Nanobody design against a bacterial terminase large subunit gp17-like C-terminal domain-containing protein

Target sequence: MTWVDIRTAYPNQWLIVEALEAYTDAQSQRILSRIAVIESCGDGGAAMKRYRELHNEYPSRELYFVHTSRQNLDIQERHWLGVRRGAAKVS

Starting nanobody: ELQLVESGGGLVQAGGSLTVSCAASGFTSSIKTMGWSRQAPGKERELVAMIDNDGLTAYADTVEGRFTISRDNAKNTLYLQMNSLKPEDTAMYYCVATEGYAFDLYGPRNLYWGQGTQVTVSG

In silico complex, binder last:
Amino acid sequence: MTWVDIRTAYPNQWLIVEALEAYTDAQSQRILSRIAVIESCGDGGAAMKRYRELHNEYPSRELYFVHTSRQNLDIQERHWLGVRRGAAKVS
Amino acid sequence: ELQLVESGGGLVQAGGSLTVSCAASGFTSSIKTMGWSRQAPGKERELVAMIDNDGLTAYADTVEGRFTISRDNAKNTLYLQMNSLKPEDTAMYYCVATEGYAFDLYGPRNLYWGQGTQVTVSG
Repeated sequence: MTWVDIRTAYPNQWLIVEALEAYTDAQSQRILSRIAVIESCGDGGAAMKRYRELHNEYPSRELYFVHTSRQNLDIQERHWLGVRRGAAKVS
Repeated sequence: ELQLVESGGGLVQAGGSLTVSCAASGFTSSIKTMGWSRQAPGKERELVAMIDNDGLTAYADTVEGRFTISRDNAKNTLYLQMNSLKPEDTAMYYCVATEGYAFDLYGPRNLYWGQGTQVTVSG
């Protein structure tokens, strides 16, 4: 499904989604061309908890939690500060 | 480049309150979503609260009703008001930010992290 299709089928709710097909364009935008809905969640807290559980079990899957009220995902693939923090051996 | 600097951590007694702050500087105009993540000793990081540019908030069930996330866009500052603190809330608290509305807390994409501020709840 596309993001537009998902928003139509799952209005105004928290979802866990997986990028089944994706690429990063020349502007460093992550374009999700095919998306699976993994779970519909009752609220944002449930989405955060479920996302954490799925990430721990399947760390290589490209998962997101997101609310379908958002028209665009706006994913950028740049500056992995949380991942690259401390690479210079500051401690 | 984007920098996130947390402050306001400290020692507080159980049942007490504390506000932590995150000052964002640099490339801030593209940030769509901010949040607070915490890591207790020997535990994995967990997202406790998030807020996006349109004011949508989400809270972990372990903090809902006790913690309030807010931000001041004019100052590029994110806040977490923590009330009714418990010893279980003891953790390093990290400011997190992303350029999108799809949140990937543990993944490699578009997640900026600060250095953290320690919150210790005794009692």

The site combines a target helix bearing Met48, Tyr51 and His55, strands bearing Trp14, Tyr64 and Phe65, and a loop running through Arg70 to Arg78. The binder's CDR3 makes backbone hydrogen bonds with target Phe65 and Leu73, its CDR2 covers target Trp14, and its framework meets the helix. Numbering is sequential along each chain, with no antibody scheme. All structures and binding outcomes here are computed predictions, not assay measurements. Each step changes the current lead, initially the starting nanobody.

1. Alanine 102 to tyrosine with phenylalanine 103 to glycine should come out behind the current lead. Binder Ala102 sits among target Tyr64, Val66, Leu73 and Ile75, while binder Phe103 rests on target Phe65. The variant has no reliable pose; crowding the first site or emptying the second could be responsible.

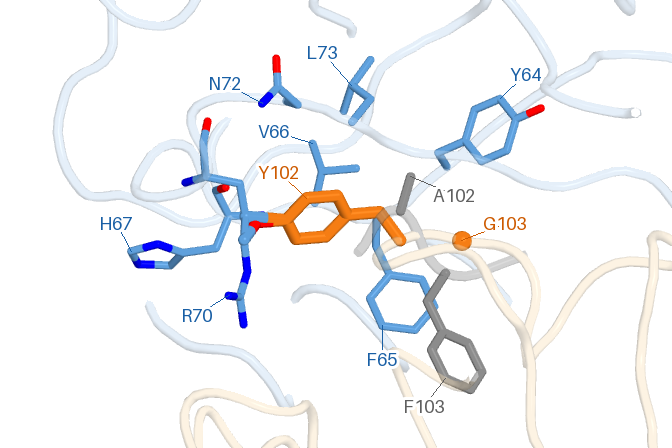
Alanine 102 to tyrosine and phenylalanine 103 to glycine near target Tyr64 and Phe65, with old side chains gray, new ones orange and target residues blue. Dashes in these pictures mark polar contacts in a single prediction; the text counts only contacts that most of the models share.

2. Threonine 28 to isoleucine, threonine 33 to leucine and tyrosine 106 to phenylalanine: predicted binding deteriorates. Neither CDR1 threonine has a stable contact, whereas binder Tyr106 lies against target Tyr51, Arg52 and His55. The variant cannot be placed with confidence, leaving the cause open.

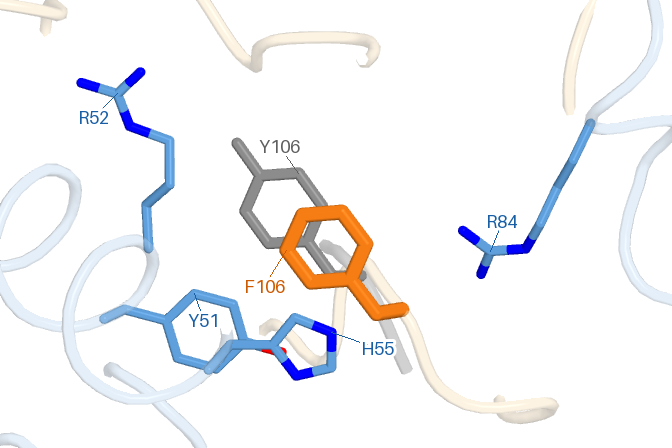
Tyrosine 106 to phenylalanine near target Tyr51, Arg52 and His55.

3. Methionine 50 to serine and aspartate 104 to leucine: a worse predicted binder. The changes shorten a CDR2 side chain touching target Trp14 and remove a CDR3 carboxylate that hydrogen-bonds to target Tyr51. Either loss could matter, but no dependable pose emerges.

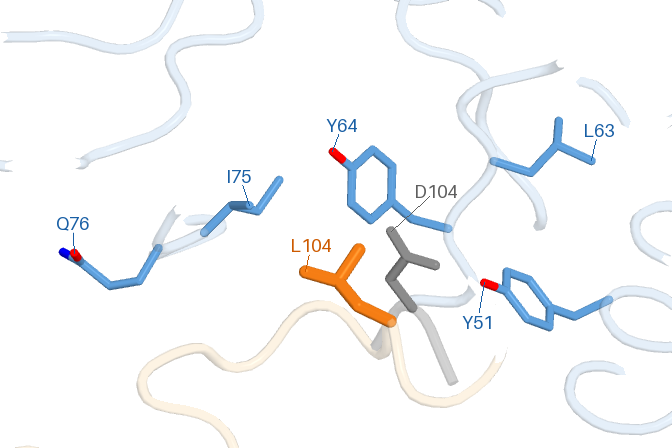
Aspartate 104 to leucine near target Tyr51 and Tyr64.

4. If threonine 33 to leucine, aspartate 104 to glycine and tyrosine 106 to phenylalanine are applied, binding is expected to rise. Binder Gly104 gives up the hydrogen bond to target Tyr51, which binder Phe103 now contacts. The ring at 106 moves from the helix to target Ser60, Arg61 and Glu62, while binder Leu33 has no stable partner. Glycine may let CDR3 resettle, though step 2, which shares the other two changes, also differs at position 28. All three carry forward.

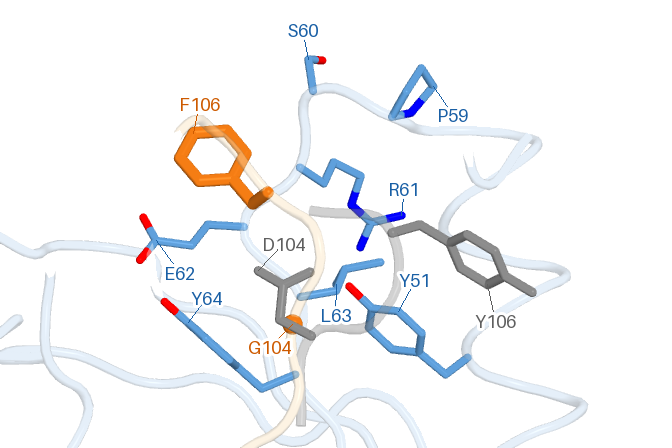
Tyrosine 106 to phenylalanine and aspartate 104 to glycine near target Tyr51 and Glu62, with the old binder overlaid on the new pose.

5. Predicted binding with glycine 100 to aspartate and leucine 111 to valine worsens sharply. These CDR3 positions lose their backbone hydrogen bonds to target Asp74 and Arg78 respectively, and the pose moves, breaking the salt bridge from binder Asp52 to target Arg70. Repulsion between the new carboxylate and target Asp74 may contribute.

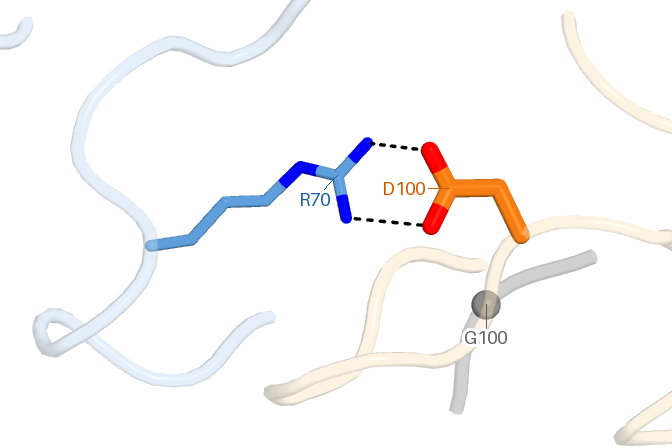
Glycine 100 to aspartate near target Arg70, with the old binder overlaid on the new pose.

6. Asparagine 53 to threonine with leucine 111 to alanine should come out ahead. Neither new residue holds a contact, and position 111 loses its backbone bond to target Arg78. Binder Glu99 now lies against that arginine and binder Glu1 reaches target Trp80, so the benefit may be indirect. Both changes join the current lead.

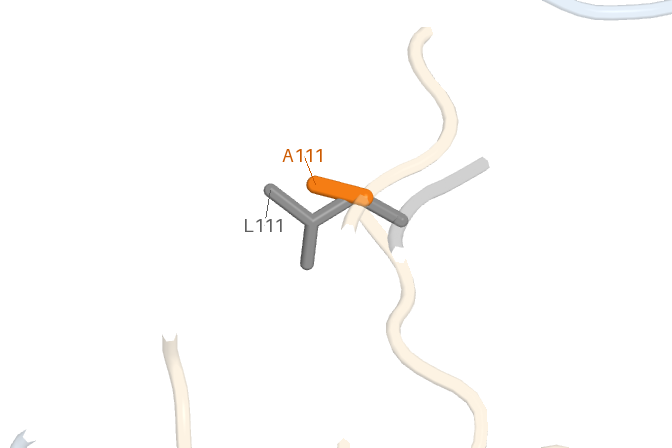
Leucine 111 to alanine, with no target residue near enough to draw.

7. Aspartate 54 to tyrosine and phenylalanine 103 to leucine: modelled binding deteriorates greatly. In CDR2, Tyr54 touches target Arg70 but cannot replace the aspartate's salt bridge. Binder Leu103 keeps its contacts with target Phe65 but not with Tyr51. Both the lost charge and the lost ring are plausible costs.

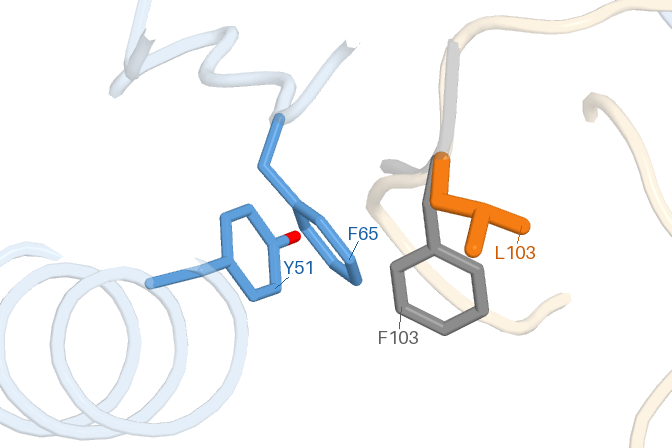
Phenylalanine 103 to leucine near target Tyr51 and Phe65.

8. Aspartate 54 to glutamate, leucine 56 to isoleucine and tyrosine 101 to arginine: a much worse predicted binder. All three original residues contact target Arg70, and binder Leu56 also covers target Trp14 and His67. Another positive charge here may be repelled, but there is no trustworthy pose to check.

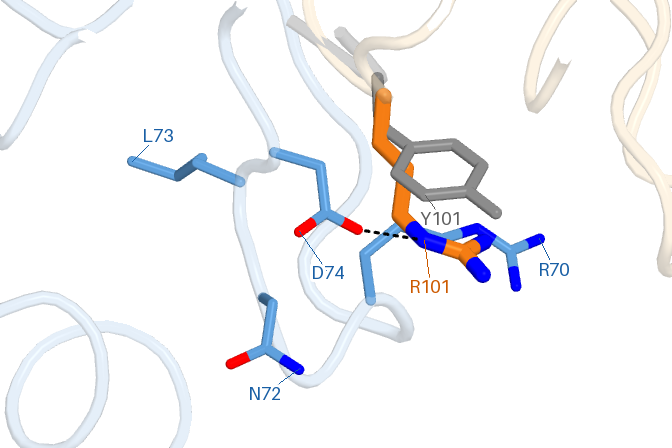
Tyrosine 101 to arginine near target Arg70 and Asp74.

9. If leucine 105 to isoleucine, proline 108 to tyrosine and arginine 109 to histidine are applied, binding is expected to fall. Binder Ile105 keeps its backbone bond to target Tyr51 but stops packing against it, and binder Tyr108 only grazes target Arg78. Position 109 trades a salt bridge with target Glu77 for a backbone bond to neighboring Arg78, possibly a poor exchange.

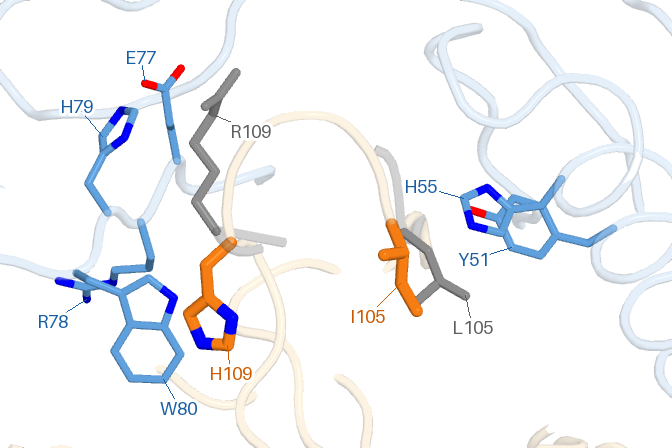
Leucine 105 to isoleucine and arginine 109 to histidine near target Tyr51, Glu77 and Arg78.

10. Predicted binding with threonine 98 to asparagine, phenylalanine 106 to tyrosine and arginine 109 to lysine worsens. Position 98 has no stable contact either way, and binder Tyr106 leaves target Ser60 through Glu62. Binder Lys109 keeps the charge yet loses the salt bridge to target Glu77, suggesting that arginine's reach matters.

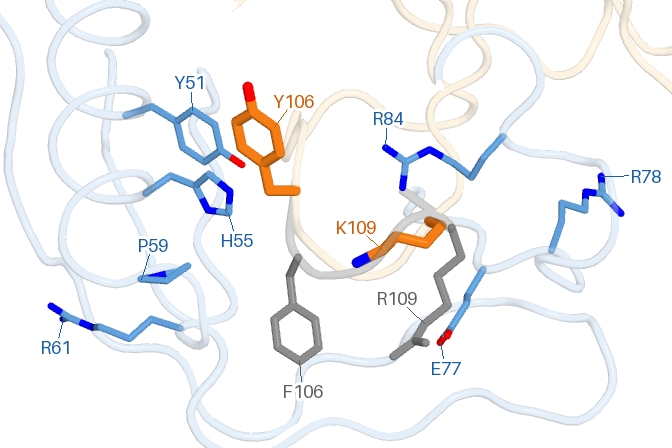
Phenylalanine 106 to tyrosine and arginine 109 to lysine near target Arg61 and Glu77.

11. Phenylalanine 103 to tyrosine with proline 108 to alanine should come out far behind. Binder Tyr103 retains target Tyr51 and Phe65, and position 108 stays unengaged, so their own contacts do not explain the drop. Elsewhere, binder Ala58 loses target Met48 and binder Leu105 loses target His55.

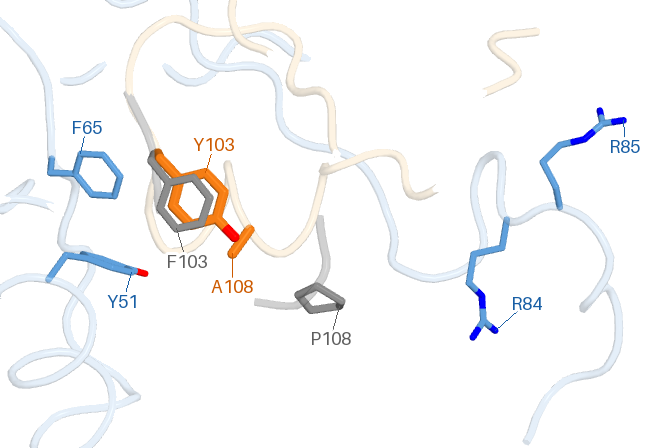
Phenylalanine 103 to tyrosine and proline 108 to alanine, with target Tyr51, Phe65 and Arg84.

12. Lysine 32 to arginine and glycine 100 to phenylalanine: computed binding deteriorates steeply. Lys32 in CDR1 skims target Asp74, and binder Gly100 lightly meets target Leu73 through Ile75. A ring may not fit so close to that loop, although the variant's placement is too uncertain to tell.

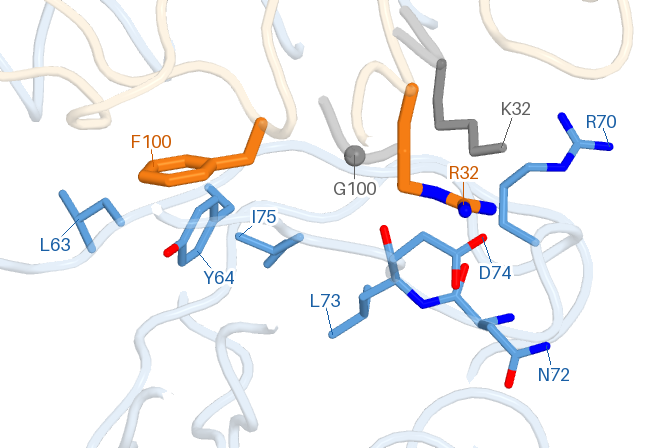
Glycine 100 to phenylalanine and lysine 32 to arginine, overlaid on the earlier pose near target Leu73 through Ile75.

13. Phenylalanine 103 to tryptophan, phenylalanine 106 to arginine and tyrosine 112 to phenylalanine: essentially no change in predicted binding. In a shifted pose, binder Trp103 keeps target Phe65 and exchanges target Tyr51 for Trp14. Binder Arg106 lies against target Glu62 and Tyr64, while position 112 releases target Trp80. New framework salt bridges to target Lys49 and Arg52 may offset the losses. The current lead stays.

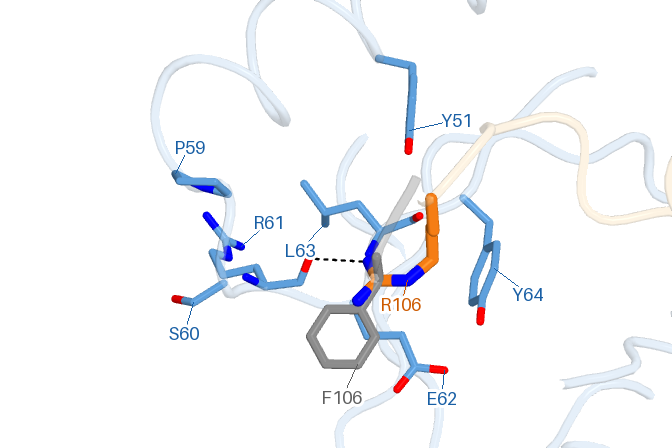
Phenylalanine 106 to arginine near target Glu62 and Tyr64.

14. If serine 30 to threonine and glycine 104 to glutamine are applied, binding is expected to drop sharply. Position 30 in CDR1 loses a faint contact with target Arg78. Binder Gln104 reaches target Tyr64, but binder Phe103 and Leu105 lose target Tyr51 and His55 respectively, suggesting that the long side chain displaces its neighbors.

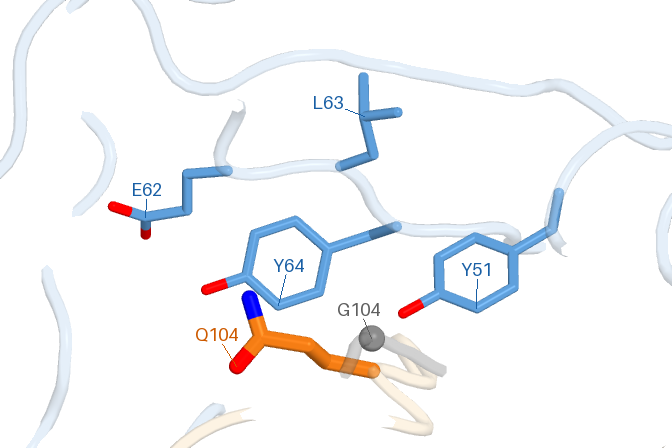
Glycine 104 to glutamine near target Tyr51 and Tyr64.

15. Predicted binding with threonine 98 to isoleucine and glycine 104 to asparagine improves. Binder Asn104 meets target Tyr64 while positions 103 and 105 keep their contacts, so the shorter amide may fit better than glutamine. Binder Ile98 has no stable partner, but adjacent Glu99 gains a backbone bond with target Gln76. Either change could be responsible, and both carry forward.

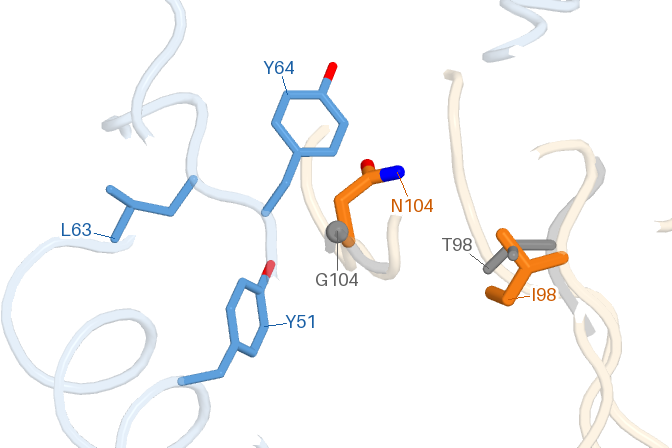
Glycine 104 to asparagine and threonine 98 to isoleucine, with target Tyr51 and Tyr64.

16. Aspartate 52 to lysine with proline 108 to glutamate should come out far behind the current lead. The CDR2 charge reversal removes a salt bridge to target Arg70, and binder Lys52 lies on target Met48 instead. Position 108 moves from target Glu77 to Arg78 through Trp80. The binder repositions, and its Leu47 and Leu56 lose hydrophobic contacts, which may outweigh the gains.

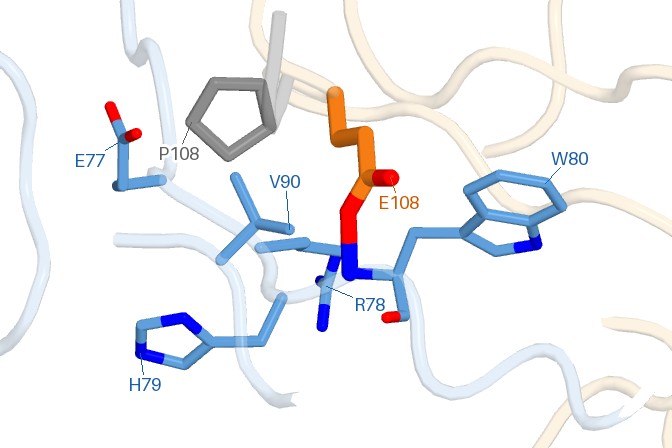
Proline 108 to glutamate near target Glu77 through Trp80.

17. Tyrosine 59 to tryptophan and alanine 102 to leucine: predicted binding deteriorates severely. Tyr59 in CDR2 only brushes target Gly45 and Met48, while binder Ala102 nestles among target Tyr64, Val66 and Ile75. As in step 1, a larger residue at 102 accompanies the loss of a reliable pose, hinting at limited room.

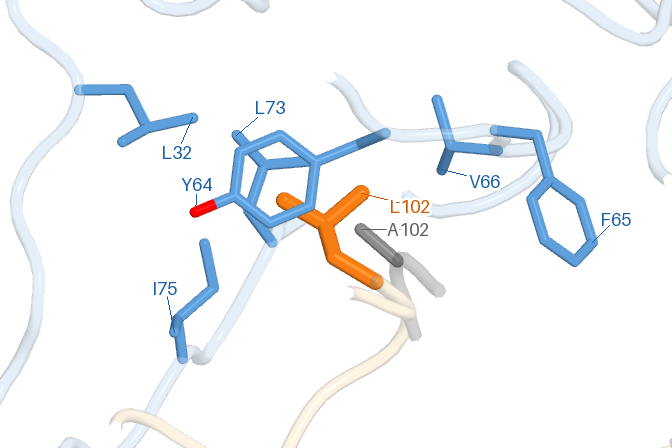
Alanine 102 to leucine near target Tyr64, Val66 and Ile75.

18. Glycine 100 to serine and asparagine 104 to aspartate: a far worse predicted binder. The new residues hydrogen-bond to the backbone of target Leu73 and to target Tyr51 respectively. However, binder Leu56 stops packing against target Arg70, as does binder Leu105 against target Tyr51. The added polar bonds apparently fail to repay the disruption.

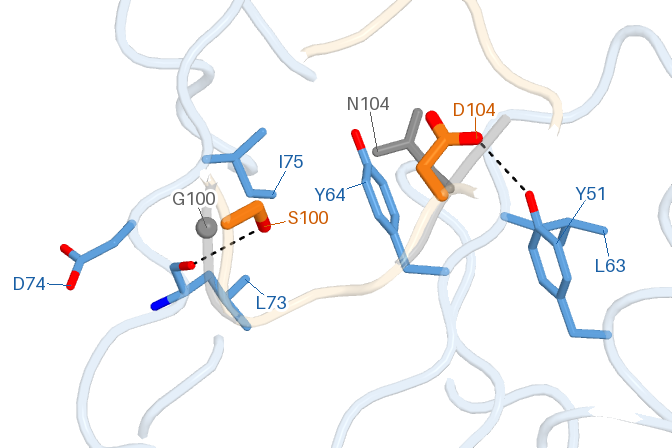
Asparagine 104 to aspartate and glycine 100 to serine near target Tyr51 and Leu73.

The best design comes from step 15, includes the changes from steps 4 and 6, and is predicted to bind far better than the start.

Final sequence: ELQLVESGGGLVQAGGSLTVSCAASGFTSSIKLMGWSRQAPGKERELVAMIDTDGLTAYADTVEGRFTISRDNAKNTLYLQMNSLKPEDTAMYYCVAIEGYAFNLFGPRNAYWGQGTQVTVSG

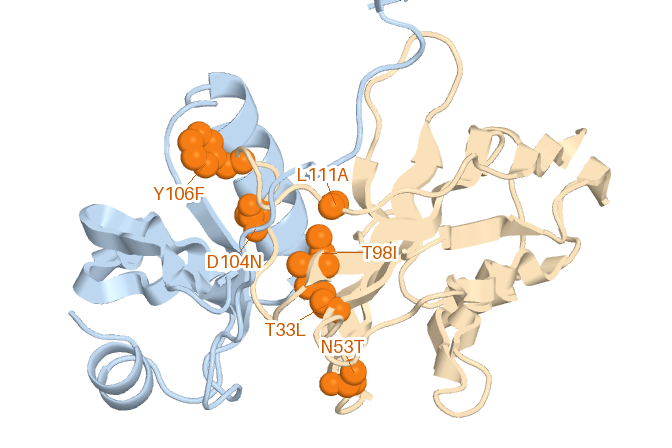
The final complex, with the target pale blue, the binder pale orange and side chains that differ from the start as orange spheres.

The predictions favor a CDR3 whose backbone pairs with target Gln76, Leu73 and Phe65 through binder Glu99, Tyr101 and Phe103. Because every step combines changes, side-chain preferences are inferences. They point to glycine at 100, alanine at 102 and phenylalanine at 103, with tryptophan tolerated there in one combination. Asparagine or glycine appears to suit 104, leucine at 105 covers target Tyr51 and His55, and phenylalanine at 106 lies on target Ser60 and Glu62.

Around this core, the favored design keeps binder Leu47, Leu56 and Ala58 against the nonpolar surface of target Trp14, Met48 and Phe65. It also pairs charges: binder Asp52 with target Arg70, binder Glu99 with target Arg78, and binder Arg109 with target Glu62 and Glu77. The predictions argue against enlarging binder positions 100 or 102, bringing positive charge toward target Arg70, and giving up existing packing or salt bridges for extra hydrogen bonds.